User: The target is a four helix bundle protein from Flavobacteriia.

Target sequence: MNTKTPKHLEHKATELERLSNALAGYFYYDYELLKGYKYWNFNHSILHSLIGDSKELLSSLKHLSFVHNLEERKNILNFINCIGKNIHGYCRGLEYHSKSPQDYLDAYRNEVKQFMLLFQKWSKTSGPAQ

Starting binder: PTKEELIEFLIDFMEEGVENVYNVLKLIEESIENGNFSRALKLIRYLIKKIEDRVEILKNYIKEIEE

Predicted starting complex, target first:
Amino acid sequence: MNTKTPKHLEHKATELERLSNALAGYFYYDYELLKGYKYWNFNHSILHSLIGDSKELLSSLKHLSFVHNLEERKNILNFINCIGKNIHGYCRGLEYHSKSPQDYLDAYRNEVKQFMLLFQKWSKTSGPAQ
Amino acid sequence: PTKEELIEFLIDFMEEGVENVYNVLKLIEESIENGNFSRALKLIRYLIKKIEDRVEILKNYIKEIEE
């Protein structure tokens, strides 16, 4: 059984981190020009969490290549799945205010969905399977 | 969004937050047991930042519901 994380998964996780930073930049410009400072702290905290989760997802995915203990692998795989759920919740939170940059959010959501599908397919064949 | 939608977001956000904290704490414990103190420290810093952000988000949800 191959426990090494595929390079295409690592590449996609790297792209997710890059896209999360780009999304944050878009929100900062939109709020500065058009919208209320009333929701600045809310969106800022969500975007901070989004970026942090994207970084930790990539870090955990890379670490997984060096982990052979079945219990530890299972916990890391579960953590990555939880990050996927968190990110969808963050996107819902960003949409909470009607002026979100929907095109960028949709693109980001699609990239996350695509990563999670590939990740889950790979983890089913190379994880503890159990 | 309606008040019911805000409460639903708050509940979902709280549940996801608790699950995430628990899972990260397990990873921290395993890293320490395996002598990977560098990874344990990185995860601790991630968790602190996560909790700070979640507290701010919760404050805003509660404030919106109370209006």

Expert: All structures and binding effects here are computed, so they are presumably sensible estimates but not measurements.

User: What does p.Asn60Leu do in the binder's second helix?

Expert: It is predicted to bind worse than the starting design, which remains the current lead. Leucine keeps asparagine's contact with target Phe42 and adds Asn41, but elsewhere binder Lys26 loses its hydrogen bond to target Asn75. A more hydrophobic side chain here is apparently not enough.

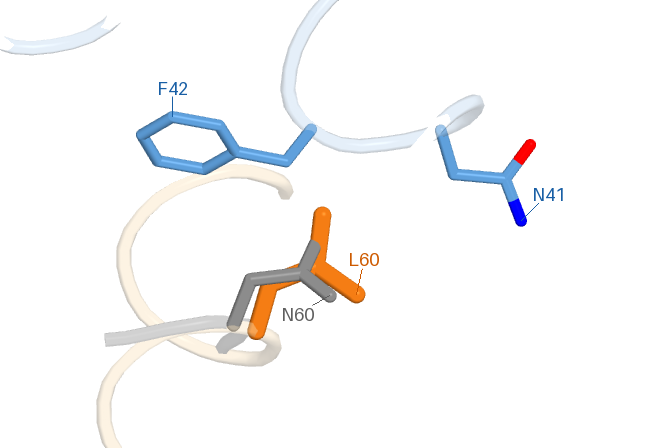
The p.Asn60Leu substitution, with the old side chain gray, the new one orange, and target Asn41 and Phe42 blue. The close-ups each come from a single predicted structure, whose polar contacts are dashed; the description keeps to bonds found in a majority of the models.

User: How about p.Phe9Tyr, p.Lys49Leu and p.Asp53Asn together?

Expert: Predicted binding is about the same, so none is kept. Binder Tyr9 retains target Arg92 but loses Tyr96, while Leu49 still rests against target His48. Binder Asn53 hydrogen-bonds to target His48 and Ser49, plausibly replacing the aspartate's bonding to Ser49.

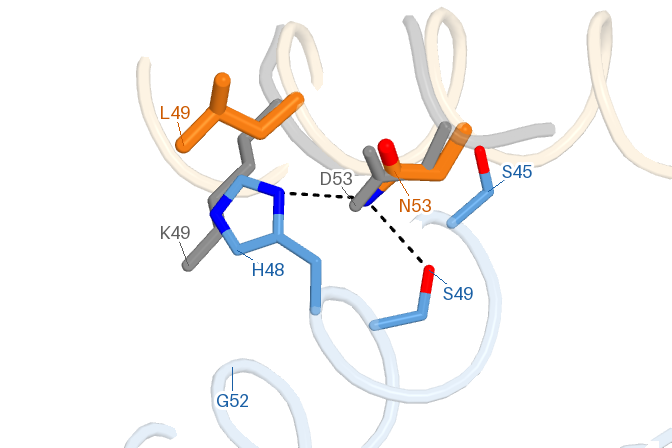
The p.Asp53Asn and p.Lys49Leu substitutions beside target Ser45, His48 and Ser49.

User: And p.Asp53Val alone?

Expert: This design is predicted to bind far worse. Valine touches target Ser45 and Ser49, but gives up the hydrogen bonds to Ser49 and the contact with His48. A branched, nonpolar side chain probably suits neither this polar patch nor the binder's helix.

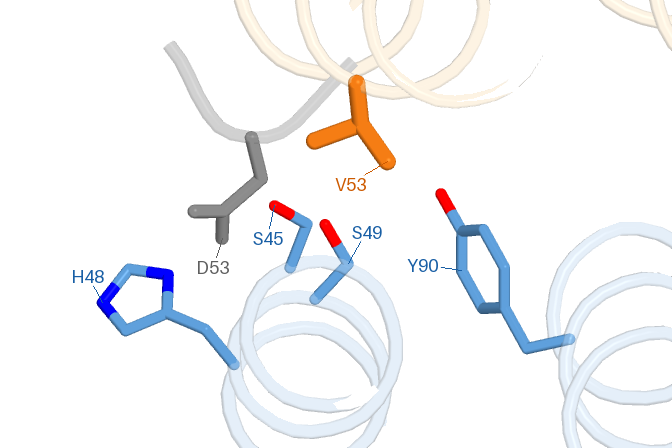
The p.Asp53Val substitution with target Ser45, His48, Ser49 and Tyr90.

User: What comes of p.Phe13Ala, p.Glu16Ala and p.Tyr61Arg?

Expert: The combination is predicted to bind far worse. The alanines trim first-helix side chains that only grazed the target. Binder Arg61 still meets target Phe42, but binder Leu6 loses target Tyr96. Lost hydrophobic bulk or the new charge could be responsible.

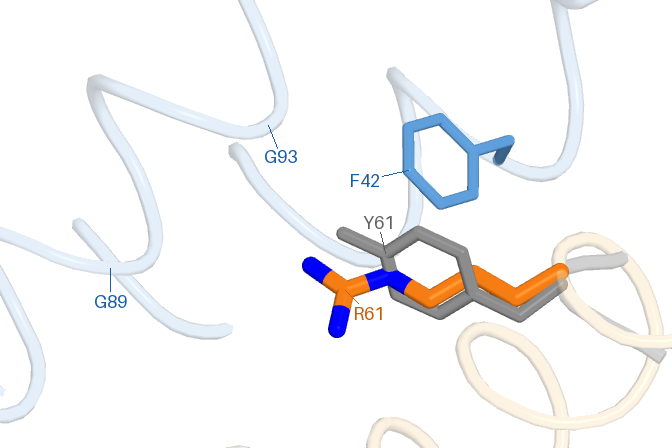
The p.Tyr61Arg substitution near target Phe42, Gly89 and Gly93.

User: What about p.Phe9Lys, p.Tyr46Lys and p.Asp53Asn?

Expert: It is predicted to bind far worse, and its placement is too uncertain to read new contacts. Previously, binder Phe9 lay against target Arg92 and Tyr96, while Tyr46 covered target Gly52, Glu56 and Phe79 and hydrogen-bonded to target Asp53. Losing these rings is a likelier cause than p.Asp53Asn, which was tolerated in another combination.

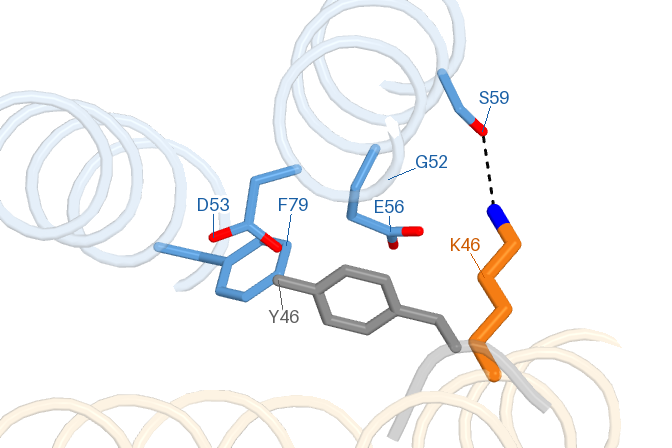
The p.Tyr46Lys substitution facing target Gly52, Asp53, Glu56 and Phe79.

User: What does p.Glu19Met do in the first helix?

Expert: The variant is predicted to bind worse. Glutamate touches target Cys82 and forms a salt bridge with Lys85, whereas methionine finds no lasting contact. The missing charge pair probably explains the decline.

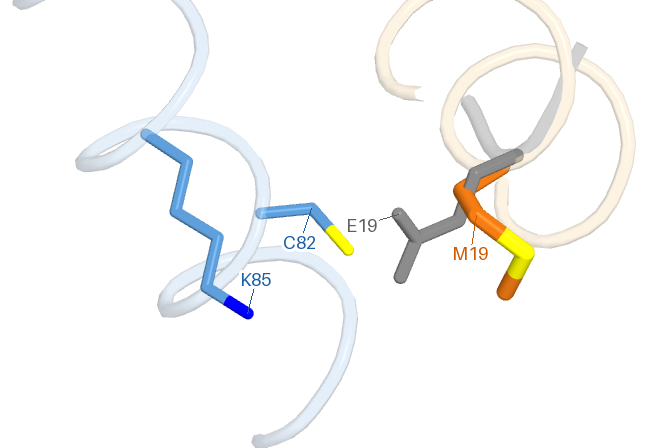
The p.Glu19Met substitution beside target Cys82 and Lys85.

User: How do p.Glu19Asn, p.Asp53Tyr and p.Asn60His fare?

Expert: The prediction is essentially unchanged, and the current lead stays. Binder Asn19 loses the salt bridge, and Tyr53 keeps target Ser45 and His48 without bonding to Ser49. Binder His60 adds contact with target Tyr39 and a hydrogen bond to His97, which may offset those losses.

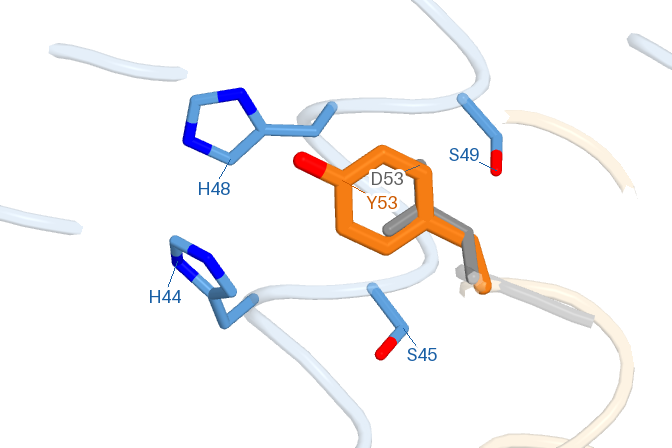
The p.Asp53Tyr substitution with target His44, Ser45, His48 and Ser49.

User: And p.Glu19Tyr, p.Glu30Arg and p.Ile57Thr?

Expert: That design is predicted to bind far worse. Binder Tyr19 loses target Lys85, while Arg30 gains a salt bridge to target Glu71 but drops the bond to Asn75. Binder Thr57 hydrogen-bonds to target Ser45 but no longer reaches Ile46. The new polar contacts seemingly cannot cover the combined losses.

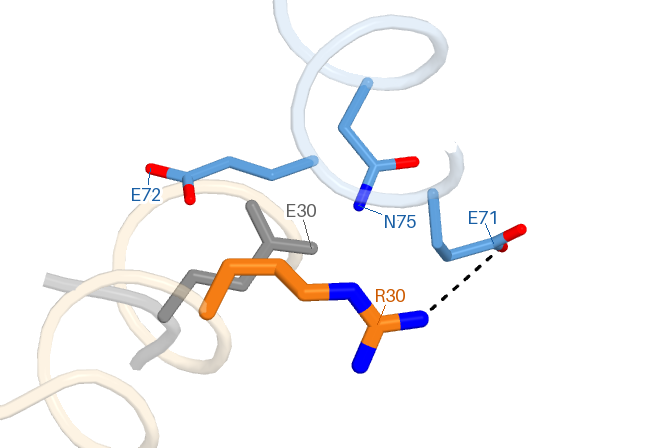
The p.Glu30Arg substitution near target Glu71, Glu72 and Asn75.

User: What happens with p.Asn60Arg?

Expert: With arginine, the design is predicted to bind worse. It touches target Phe42 as asparagine does, with no salt bridge for its charge, and binder Glu19 slips off target Cys82. These contacts offer no clear explanation.

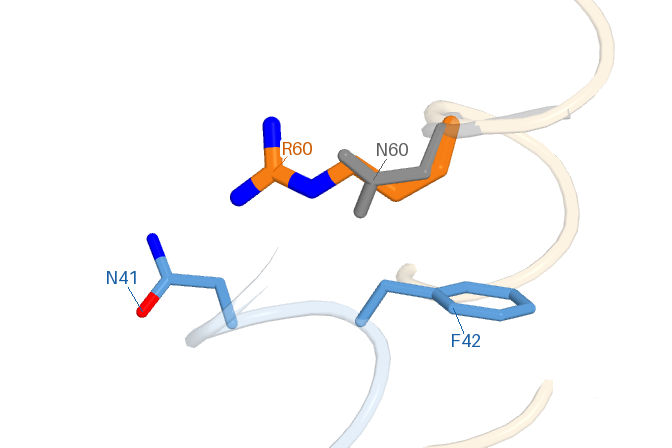
The p.Asn60Arg substitution beside target Asn41 and Phe42.

User: What about its neighbour, p.Tyr61Leu?

Expert: It is predicted to bind better and becomes the current lead. Leucine keeps tyrosine's contact with target Phe42. Meanwhile, binder Phe9 gains target Gly93, and binder Glu64 trades a hydrogen bond to target Tyr39 for one to His97. A smaller hydrophobic side chain may let this end settle more snugly.

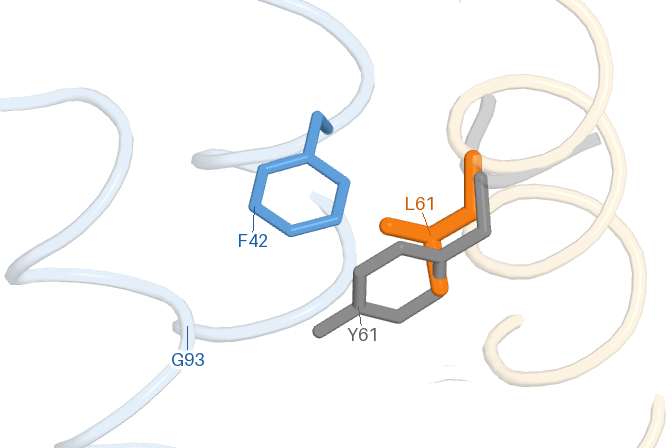
The p.Tyr61Leu substitution with target Phe42 and Gly93.

User: How does the trial of p.Leu27Ala, p.Tyr46Arg and p.Ile57Gly go?

Expert: This design is predicted to bind far worse than the current lead, with no reliable bound arrangement. It removes side chains that covered target Asn75, Ile76 and Phe79 (from binder Leu27), Asp53, Glu56 and Phe79 (from Tyr46), and Phe42, Ser45 and Ile46 (from Ile57). That probably hollows out the interface, and glycine may also weaken the helix.

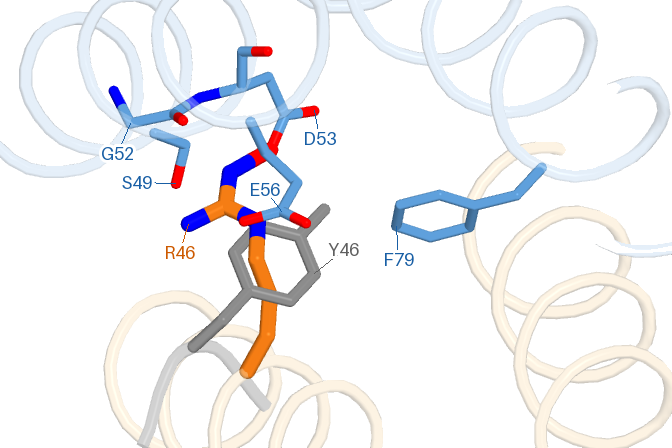
The p.Tyr46Arg substitution facing target Asp53, Glu56 and Phe79.

User: What of p.Glu30Met, p.Lys42His and p.Glu64Asp?

Expert: Predicted binding holds roughly level, so these are not carried forward. Binder Met30 removes a negative charge near target Glu71 but loses the hydrogen bond to Asn75. Binder His42 bonds to target Glu56 instead of Ser59, and Asp64 keeps the bond to target His97. Gains and losses may cancel.

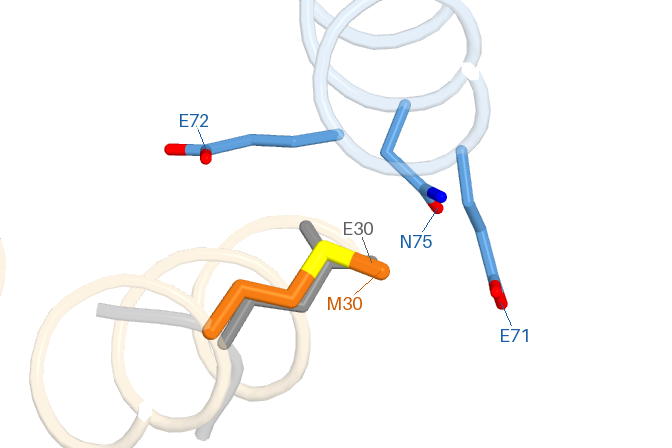
The p.Glu30Met substitution near target Glu71, Glu72 and Asn75.

User: And p.Asn23Ala in the first helix?

Expert: The alanine variant is predicted to bind better, making it the current lead. It exchanges a hydrogen bond to target Asn78 for contact with Phe79, while binder Arg54 gains a bond to target Tyr90. A small, nonpolar, helix-favoring residue plausibly suits the spot beside that phenylalanine.

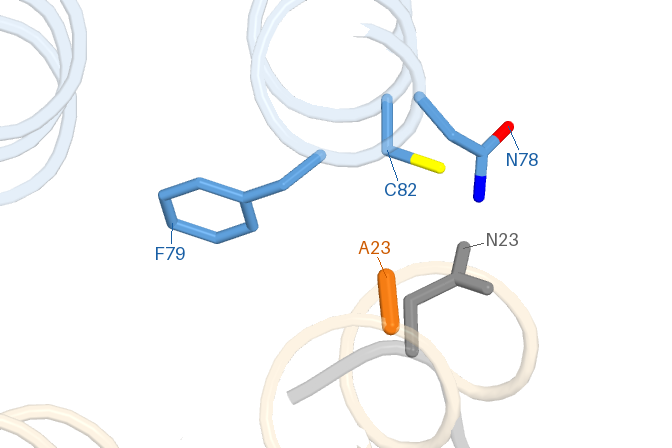
The p.Asn23Ala substitution with target Asn78, Phe79 and Cys82.

User: What does p.Glu19Phe do?

Expert: It is predicted to bind worse. The ring only brushes target Cys82, and the salt bridge to Lys85 disappears. As with methionine, hydrophobic bulk seems a poor replacement for charge here.

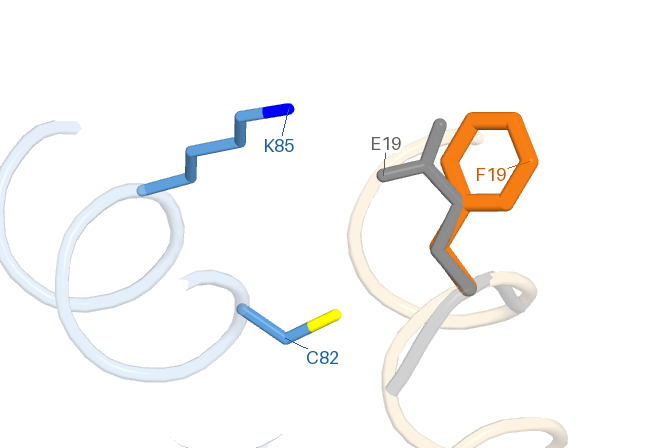
The p.Glu19Phe substitution beside target Cys82 and Lys85.

User: How about p.Phe9Tyr, p.Glu16Asp and p.Leu58Ile?

Expert: Together they give a design predicted to bind better, which becomes the current lead. Binder Tyr9 keeps phenylalanine's contacts and adds a hydrogen bond to the backbone of target Gly89. The shorter Asp16 eases away from target Lys85, and binder position 58 still has no persistent target contact. Binder Asn20 also gains a bond to target Asn86. The tyrosine hydroxyl is a tempting explanation, but no trial isolates it, and it brought no net gain in an earlier combination.

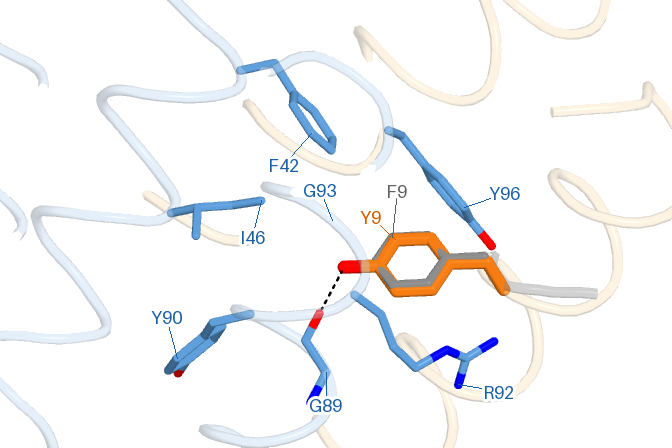
The p.Phe9Tyr substitution among target Gly89, Arg92, Gly93 and Tyr96.

User: And p.Lys26Ser, p.Glu30Tyr and p.Arg39Ser?

Expert: This variant is predicted to bind worse and is not kept. Binder Ser26, like lysine, only skims target Asn75, while Tyr30 hydrogen-bonds to target Asn69 instead of Asn75. Binder Ser39 loses arginine's bond to target His63, and binder Asn34 loses its bond to target Glu72. Disrupting this polar network may account for the decline.

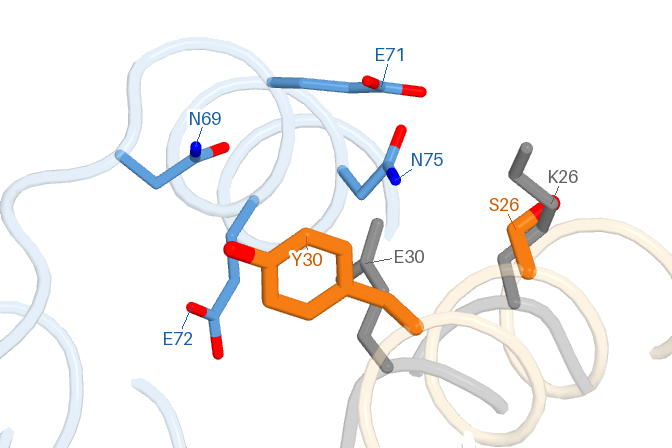
The p.Glu30Tyr and p.Lys26Ser substitutions near target Asn69, Glu71, Glu72 and Asn75.

User: Which design is best overall?

Expert: The one carrying p.Tyr61Leu, p.Asn23Ala, p.Phe9Tyr, p.Glu16Asp and p.Leu58Ile. It is predicted to bind far better than the starting design, with a confidently modelled interface.

Final binder: PTKEELIEYLIDFMEDGVENVYAVLKLIEESIENGNFSRALKLIRYLIKKIEDRVEIIKNLIKEIEE

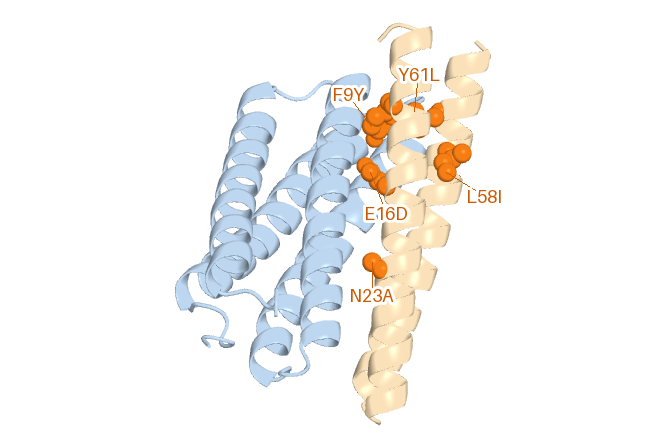
The whole final complex, with the target pale blue, the binder pale orange, and side chains that differ from the start as orange spheres.

User: What does this target want from a binder?

Expert: The predictions favor hydrophobic cover for target Phe79 and Phe42. Binder Ala23, Val24, Leu27 and Tyr46 surround the former, and Ile57 and Leu61 meet the latter. The individually supported gains come from smaller nonpolar residues, alanine at 23 and leucine at 61. An aromatic ring at binder position 9 appears to suit the target surface from Gly89 to Tyr96.

Around that core, they favor polar partners: binder Glu19 for target Lys85, and at binder position 53 a residue that reaches target His48, as aspartate, asparagine and tyrosine do. The best design also keeps binder Asp12 paired with target Arg92, Lys50 with target Asp53, Glu30 with target Asn75, and Arg39 with target His63.

In the binder, they disfavor hydrophobic residues at 19, valine at 53, and leucine or arginine at 60. Positive charge at 46 and shrinking Leu27 or Ile57 also look costly, though that evidence comes only from combined substitutions.